# Mutating a minibinder against proteasome assembly chaperone 3

The binder covers a patch of β-strands and adjoining loops on proteasome assembly chaperone 3, from the PX clade. The strands expose methionine and leucine side chains, with charged residues around them.

Target sequence: MEQAVRQGALELHGITTEIVVQSFSDRTMVNVTQLEKMGTMLLVTSEASGMGGRSFNVKTLLGRRDDPLLLVYARQLAEQMRLDHPLLLAIALKEEGRDSATFAAVVNKVLALGQ

Starting binder, a helical protein of 94 residues: SMEEELKKYRRKKAEEYRKRGNNIGVLVATLLLRSAIEDDGDVEGVIEDLESYLKQLEELEPESEFEREVVEQMKEALKEVIKELKELKKKAES

In silico complex, binder last:
Amino acid sequence: MEQAVRQGALELHGITTEIVVQSFSDRTMVNVTQLEKMGTMLLVTSEASGMGGRSFNVKTLLGRRDDPLLLVYARQLAEQMRLDHPLLLAIALKEEGRDSATFAAVVNKVLALGQ
Amino acid sequence: SMEEELKKYRRKKAEEYRKRGNNIGVLVATLLLRSAIEDDGDVEGVIEDLESYLKQLEELEPESEFEREVVEQMKEALKEVIKELKELKKKAES
Repeated sequence: MEQAVRQGALELHGITTEIVVQSFSDRTMVNVTQLEKMGTMLLVTSEASGMGGRSFNVKTLLGRRDDPLLLVYARQLAEQMRLDHPLLLAIALKEEGRDSATFAAVVNKVLALGQ
Repeated sequence: SMEEELKKYRRKKAEEYRKRGNNIGVLVATLLLRSAIEDDGDVEGVIEDLESYLKQLEELEPESEFEREVVEQMKEALKEVIKELKELKKKAES
């Protein structure tokens, strides 16, 4: 199956966030950028837990380590997109673009583009 | 310009990986190589950026077979692109 590329943008508090979603048969890539750059790349994988839920493993492949907000983005996207394969997230945020309203708007926009 | 030649190379490489069914290669071309080109604009700077990505990946300790496969596929694509860019740089200097 050929890959699908969907893209959009949102503007919040004077900050433009560009979002690209690329779907492949075995992986999904999401790029969220306020800086026109790749930023940090994280790999998210999931496993079934013995309790019938899912657990997520998040690994930083490139860029900043130990940024809790990016880990939250990765887990939330993997959970809410309901992917049955890994997620690669490339994310670059401005310092002034790290607020909770922006987080919610970005997650919703990614979900909308992923349909 | 050299920047335009790099953008042409990137588009061509992304299409090549797409035809080969190499999904990680497509990501390397459309994201990593694109970002390097936007940061530097010349082939030497782009090569340095891609080599930095490769070094970061080489220093990872994958914790699963799947993580290892992704990392190795990214490294393989980066090595191929770096080699080809070095050849392009050599031809431009001749």

All structures and changes in binding described here are computed, not measured. Each round mutates the binder and compares the result with the running best.

## Round 1: E63R

Q: Binder loop residue E63 forms a salt bridge with target K59. What does reversing its charge do?

A: Predicted binding is greatly reduced, and the model cannot place the binder reliably. Arginine probably turns an attraction to the lysine into repulsion.

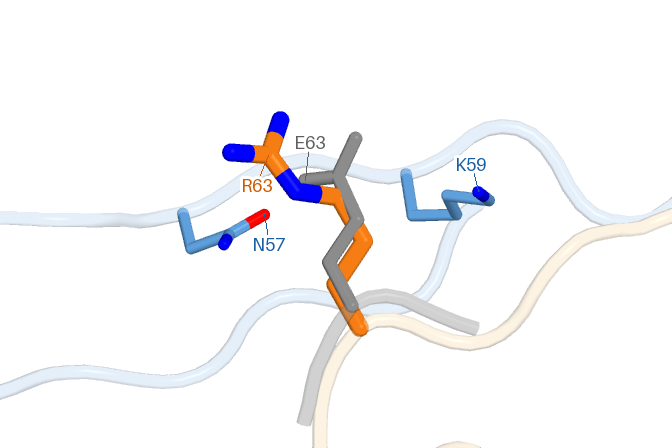
E63R beside target N57 and K59, with the old side chain gray, the new one orange and target residues blue. The close-ups each come from a single predicted structure, whose polar contacts are dashed; the text goes by what most predictions agree on, which may be fewer bonds.

## Round 2: R18H, S35A

Q: Binder R18, in helix 1, grazes target Q3, while S35, in helix 2, grazes target K37 and M38. Do smaller side chains matter here?

A: The pair is predicted to be neutral and is not kept. H18 hydrogen-bonds to target Q3 and A35 rests against target M38, but these contacts bring no net gain.

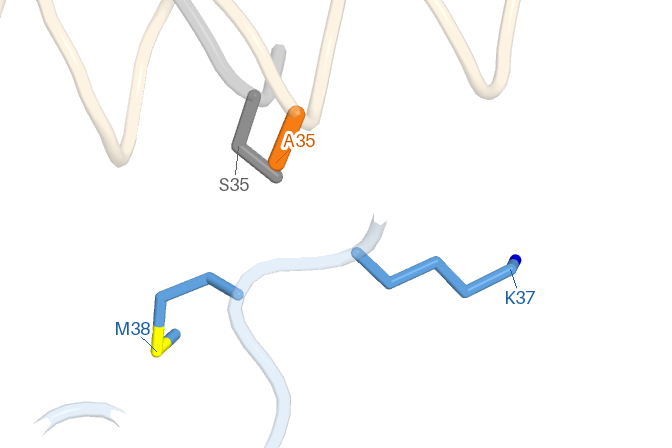
S35A near target K37 and M38.

## Round 3: N23Y, L27F, S35G

Q: In binder helix 2, N23 touches target F24 and hydrogen-bonds to D26, L27 lies against target F24 and M29, and S35 brushes target K37 and M38. How do two aromatic rings and a glycine fare?

A: Predicted binding is improved, and this becomes the running best. Y23 hydrogen-bonds to target Q3 and covers F24 and M29. F27 reaches target M29, M41, L88 and A90, while G35 only skims K37. The rings plausibly fill the hydrophobic surface better, though no mutation is tested alone.

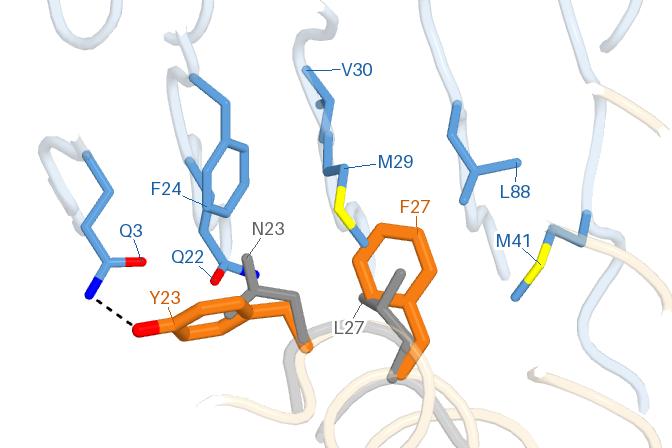
L27F and N23Y, with the old binder laid onto the new pose, near target Q3, F24, M29, M41 and L88.

## Round 4: E67V

Q: Binder E67, in helix 4, lies along target L43, K59 and L61 and forms a salt bridge with K59. Can valine stand in?

A: The mutant is far less likely to bind, by the model, which finds no dependable pose. Valine is hydrophobic like the neighboring leucines, but probably lacks both the reach and the charge this site needs.

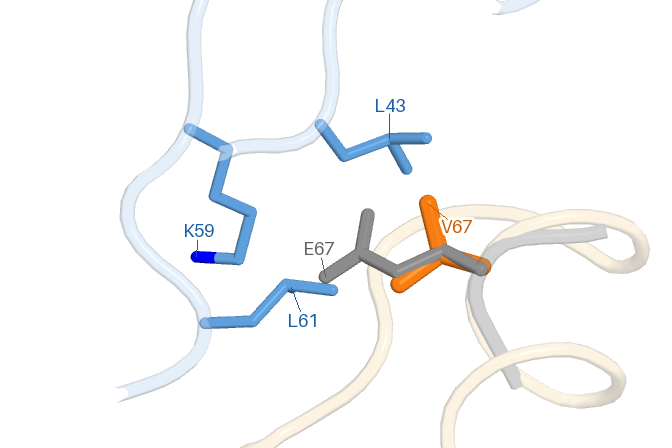
E67V beside target L43, K59 and L61.

## Round 5: L57M

Q: Binder L57, in helix 3, rests against target L62. What follows from a longer, unbranched side chain?

A: The mutation is predicted to be deleterious. M57 still meets target L62, and binder G35 and E38 gain contacts with target E36, so the contacts do not explain the decline. Flexible methionine may simply fit less snugly.

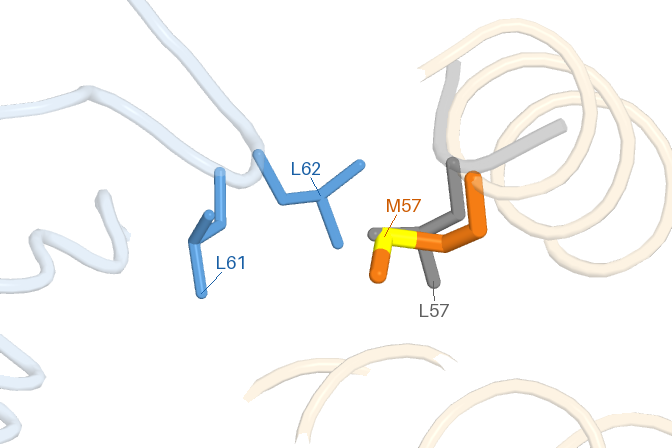
L57M beside target L61 and L62.

## Round 6: L60I

Q: Binder loop residue L60 touches target K59 and L61. Does moving its branch point matter?

A: Predicted binding is reduced. I60 keeps target L61 but loses K59. Elsewhere, binder R34 loses its salt bridge to target E18, and binder M74 takes over from E67 against target L61. Branching near the backbone may nudge the loop out of position.

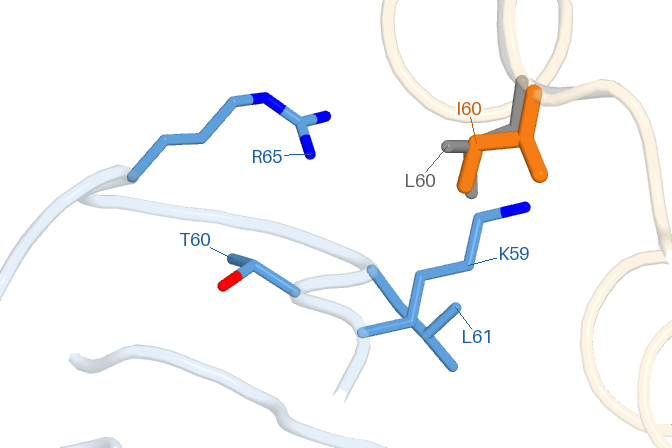
L60I near target K59, T60, L61 and R65.

## Round 7: G35S, V46A, V70A

Q: Binder G35 skims target K37, V46 in helix 3 has no lasting target contact, and V70 in helix 4 touches target L88. What comes of restoring the serine and trimming both valines?

A: The design is less likely to bind, by the model. None of the new residues holds a target contact, and binder L31 and L32 lose target A90 and L62, respectively. The trimmed valines may weaken both the interface and the binder's core, but the effects cannot be separated.

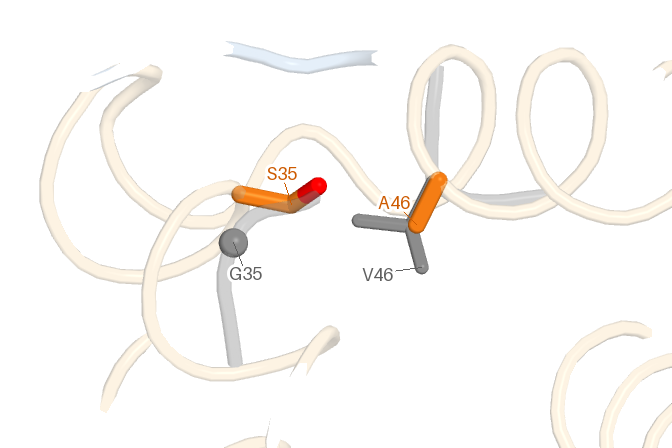
G35S and V46A, with the old binder laid onto the new pose and no target residue close enough to draw.

## Round 8: D49E, L57M

Q: In binder helix 3, D49 grazes target K37 and L57 meets target L62. How does lengthening both play out?

A: Together they are predicted to be deleterious. E49 makes no persistent target contact, while M57 stays against target L62. Since L57M alone also reduces predicted binding, it may account for the result.

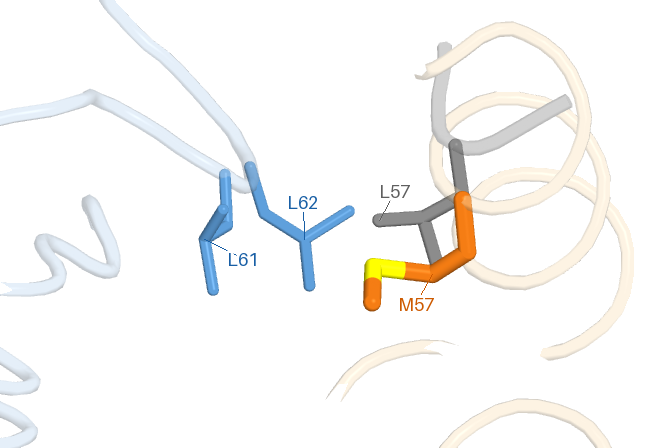
L57M next to target L61 and L62.

## Round 9: F27Y, D40G

Q: Binder F27 sits among target M29, M41, L88 and A90, while D40 in the same helix has no regular target partner. What if the ring gains a hydroxyl and the aspartate becomes glycine?

A: Predicted binding is essentially unchanged, so the running best stays. Y27 keeps target M29, M41 and A90 and trades L88 for L62, while G40 stays clear. The site appears to accept either six-membered ring.

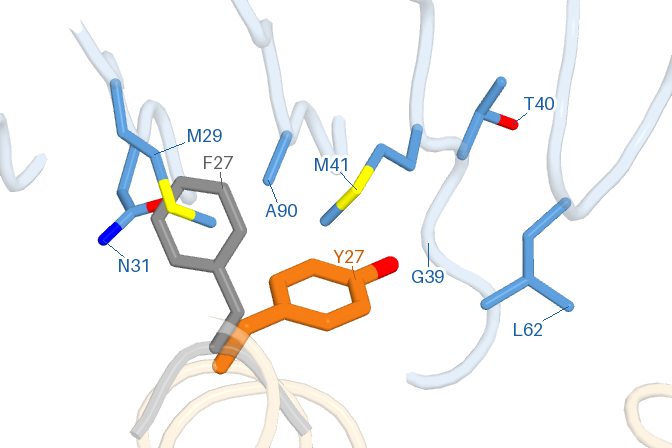
F27Y among target M29, N31, M41, L62 and A90.

## Round 10: L31N, E67W, E69W

Q: Binder L31, in helix 2, touches target G39 and A90. In helix 4, E67 and E69 form salt bridges with target K59 and R27, respectively. How do an asparagine and two tryptophans compare?

A: The set is predicted to be strongly deleterious, leaving the binder's placement uncertain. Removing both salt bridges while adding bulk is a likely cause, and the part played by L31N is unknown.

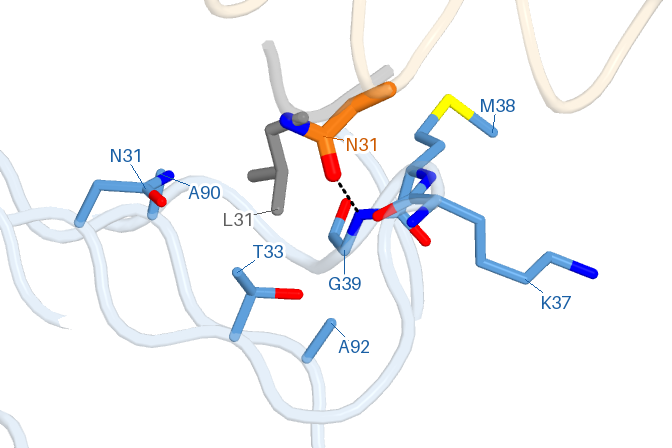
L31N near target N31, T33, M38, G39 and A90.

## Round 11: F27L, L31I, E67D

Q: Binder F27 covers the patch around target M29 and M41, L31 meets target G39 and A90, and E67 pairs with target K59. What happens when each keeps its chemical character but changes shape?

A: Predicted binding is sharply reduced, and no trustworthy pose emerges. Aspartate may be too short to pair well with target K59, and leucine covers less than phenylalanine, but any of the three could contribute.

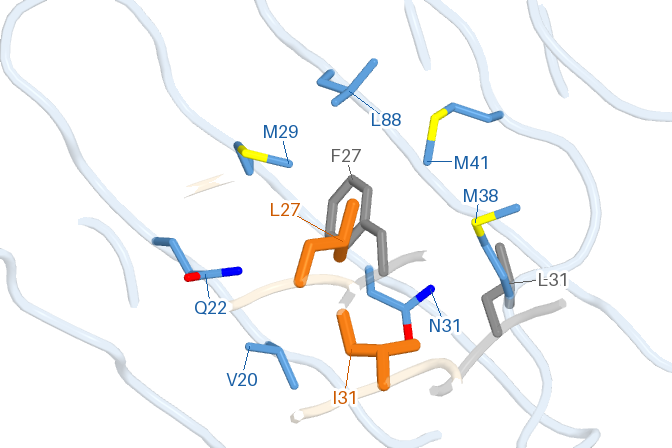
F27L and L31I near target M29, N31, M38, M41 and L88.

## Round 12: T30Y, E69W

Q: Binder T30, in helix 2, hydrogen-bonds to target N31, and E69 forms a salt bridge with target R27. What do large aromatics do in their place?

A: This design is much less likely to bind, by the model, and has no settled pose. Crowding or the lost salt bridge could be responsible. E69W also appears in round 10, but is never tested alone.

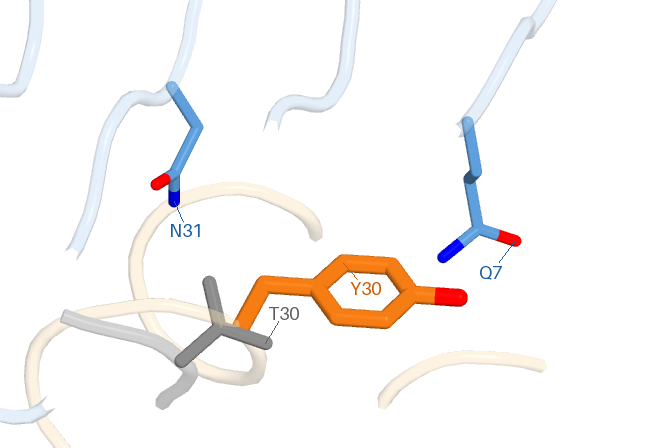
T30Y near target Q7 and N31.

## Round 13: E38M

Q: Binder E38, in helix 2, lightly brushes target L35 and E36. What is the effect of removing its charge?

A: The mutation is predicted to be neutral and is set aside. Binder M38 finds no stable target partner, suggesting that this peripheral position contributes little.

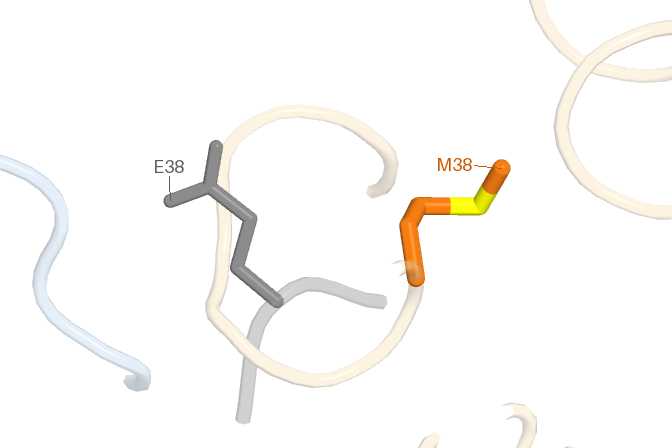
E38M, with the old binder laid onto the new pose and no target residue near enough to show.

## Round 14: F27L, F66I, E67D

Q: Binder F27 lies in the patch around target M29 and M41, F66 in helix 4 contacts target R27, L43 and P86, and E67 pairs with target K59. What if all three shrink?

A: Predicted binding is heavily reduced, with no reliable placement. F27L and E67D recur from round 11, so this pair may be enough. Because the starting design docks with L27, suspicion falls more on E67D.

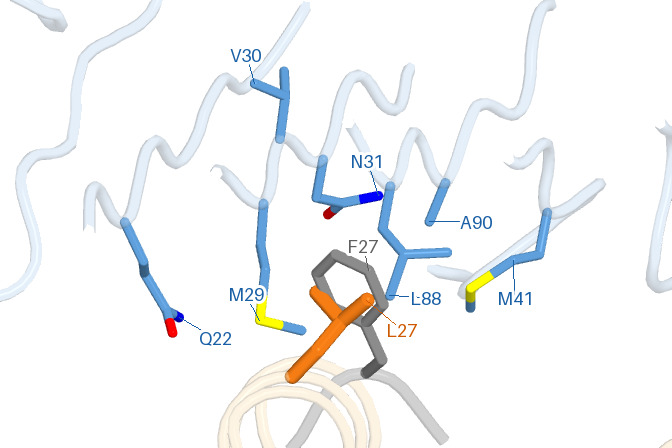
F27L among target M29, N31, M41, L88 and A90.

## Round 15: F27W, M74N

Q: Binder F27 touches target M29, M41, L88 and A90, and M74 in helix 4 touches target M41 and L62. What results from a larger ring and a polar amide?

A: The combination is predicted to be deleterious. The pose shifts: W27 keeps target M29 but otherwise meets N31, K37 and M38, while N74 only grazes target M41. Tryptophan may be too large for the original site, and asparagine may suit its hydrophobic surroundings poorly.

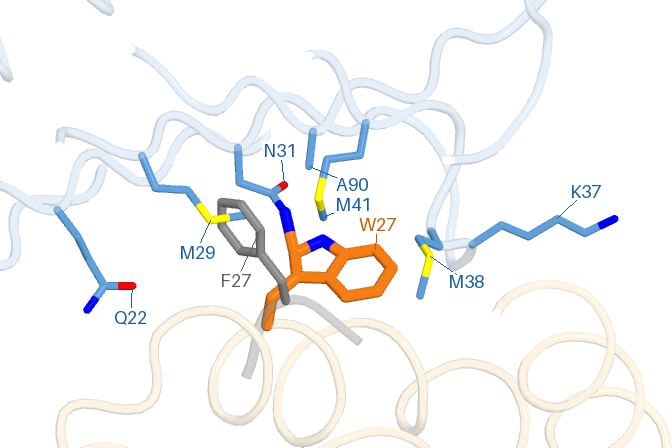
F27W near target M29, N31, K37, M38 and M41.

## Round 16: T30E

Q: Binder T30 hydrogen-bonds to target N31. How does glutamate fare here?

A: The mutation is predicted to be beneficial and joins the running best. E30 itself has no sustained target contact, but binder Y23 now touches and hydrogen-bonds to target R27, and binder F27 reaches target L62. Glutamate favors helices more than threonine does, so it may help helix 2 settle.

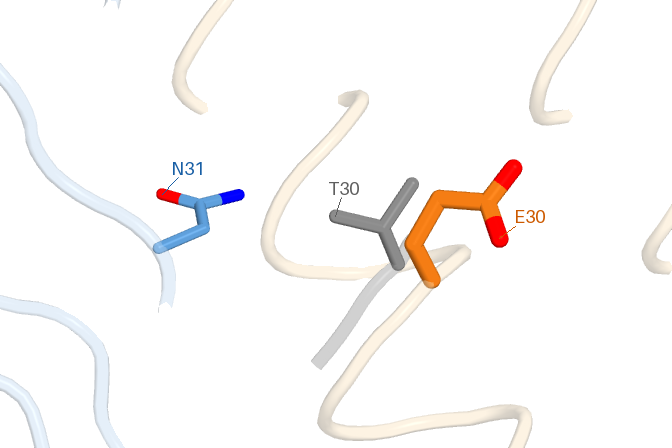
T30E beside target N31.

## Round 17: L60I, E63W, F66L

Q: Binder L60 touches target K59 and L61, E63 forms a salt bridge with K59, and F66 meets target R27, L43 and P86. What does reshaping this stretch do?

A: Predicted binding is greatly reduced. I60 loses target K59, W63 merely brushes it, and L66 loses target L43. Rounds 1 and 6 suggest that the first two mutations both cost something, while F66L cannot be judged separately.

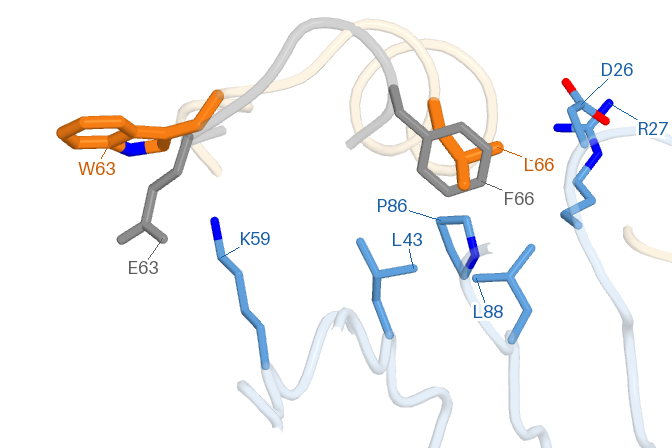
F66L and E63W near target R27, L43, K59 and P86.

## Round 18: Y17F, L31S, D39I

Q: Binder Y17 in helix 1 and D39 in helix 2 have no lasting target contacts, while L31 touches target T33 and A90. What follows when two positions become more hydrophobic and the leucine becomes serine?

A: The design is more likely to bind, by the model, and becomes the running best. I39 lies against target E36, K37 and M38, S31 skims target N31, M41 and A90, and F17 stays clear. Binder F27 trades target L62 for L88, and the backbone of E30 hydrogen-bonds to target N31. Isoleucine may add useful packing while serine lets the helix approach, though neither is isolated.

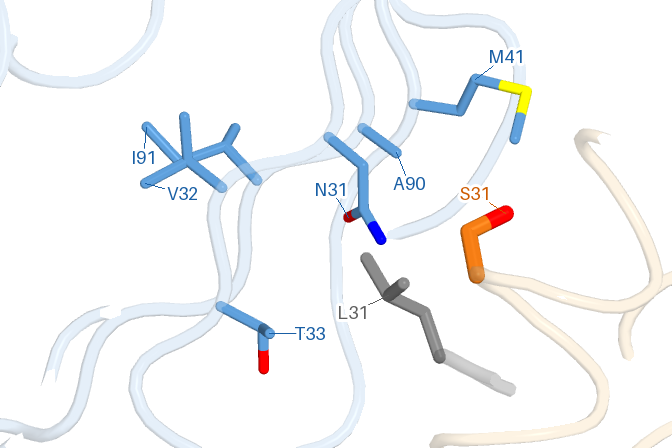
L31S near target N31, T33, M41 and A90.

## Round 19: A29I, R68K

Q: Neither binder A29 in helix 2 nor R68 in helix 4 keeps a contact with the target. Does changing them matter?

A: Predicted binding is improved, and both mutations are kept. Neither new side chain engages the target, so the contacts offer no explanation. An effect on the binder's own fold is possible.

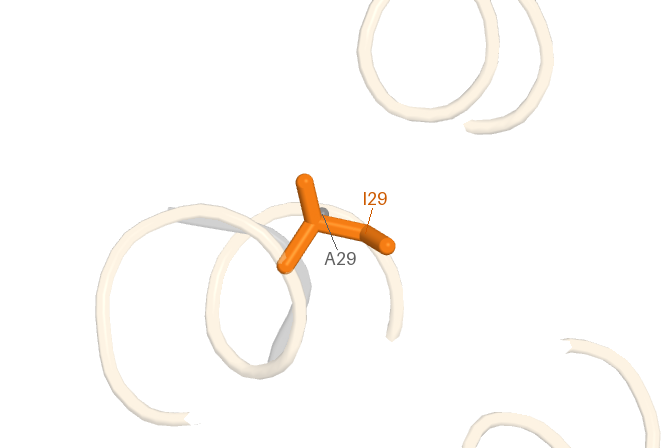
A29I, with no target residue close enough to draw.

## What this target wants from a binder

The overall best design comes from round 19 and carries Y17F, N23Y, L27F, A29I, T30E, L31S, S35G, D39I and R68K. Its modelled interface is confident, and its predicted binding is greatly improved over the start.

Final binder: SMEEELKKYRRKKAEEFRKRGNYIGVFVIESLLRGAIEIDGDVEGVIEDLESYLKQLEELEPESEFEKEVVEQMKEALKEVIKELKELKKKAES

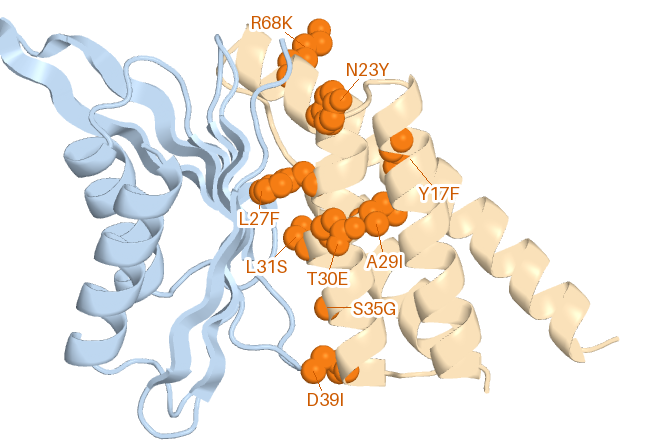
The final complex, with the target pale blue, the binder pale orange and side chains that differ from the start as orange spheres.

The predictions favor a hydrophobic center with charge pairs at its edges. Binder position 27 suits phenylalanine or tyrosine over target M29, M41 and A90. In the best design, binder Y23 covers target F24 and binder I39 meets the target loop from E36 to M38, with a small serine at binder position 31. These choices all arrive in combinations, so their individual value is uncertain.

The clearest predicted preferences are glutamates at binder positions 63 and 67, both paired with target K59, and leucines at 57 and 60, against target L61 and L62. Glutamate is also favored over threonine at position 30. Binder F66 and M74 supply further packing and appear worth keeping.

The predictions argue against removing or reversing the charges facing target K59, and against even conservative swaps such as L57M and L60I. On less direct evidence, they also disfavor shortening binder E67 and placing tryptophan at binder positions 27 or 69.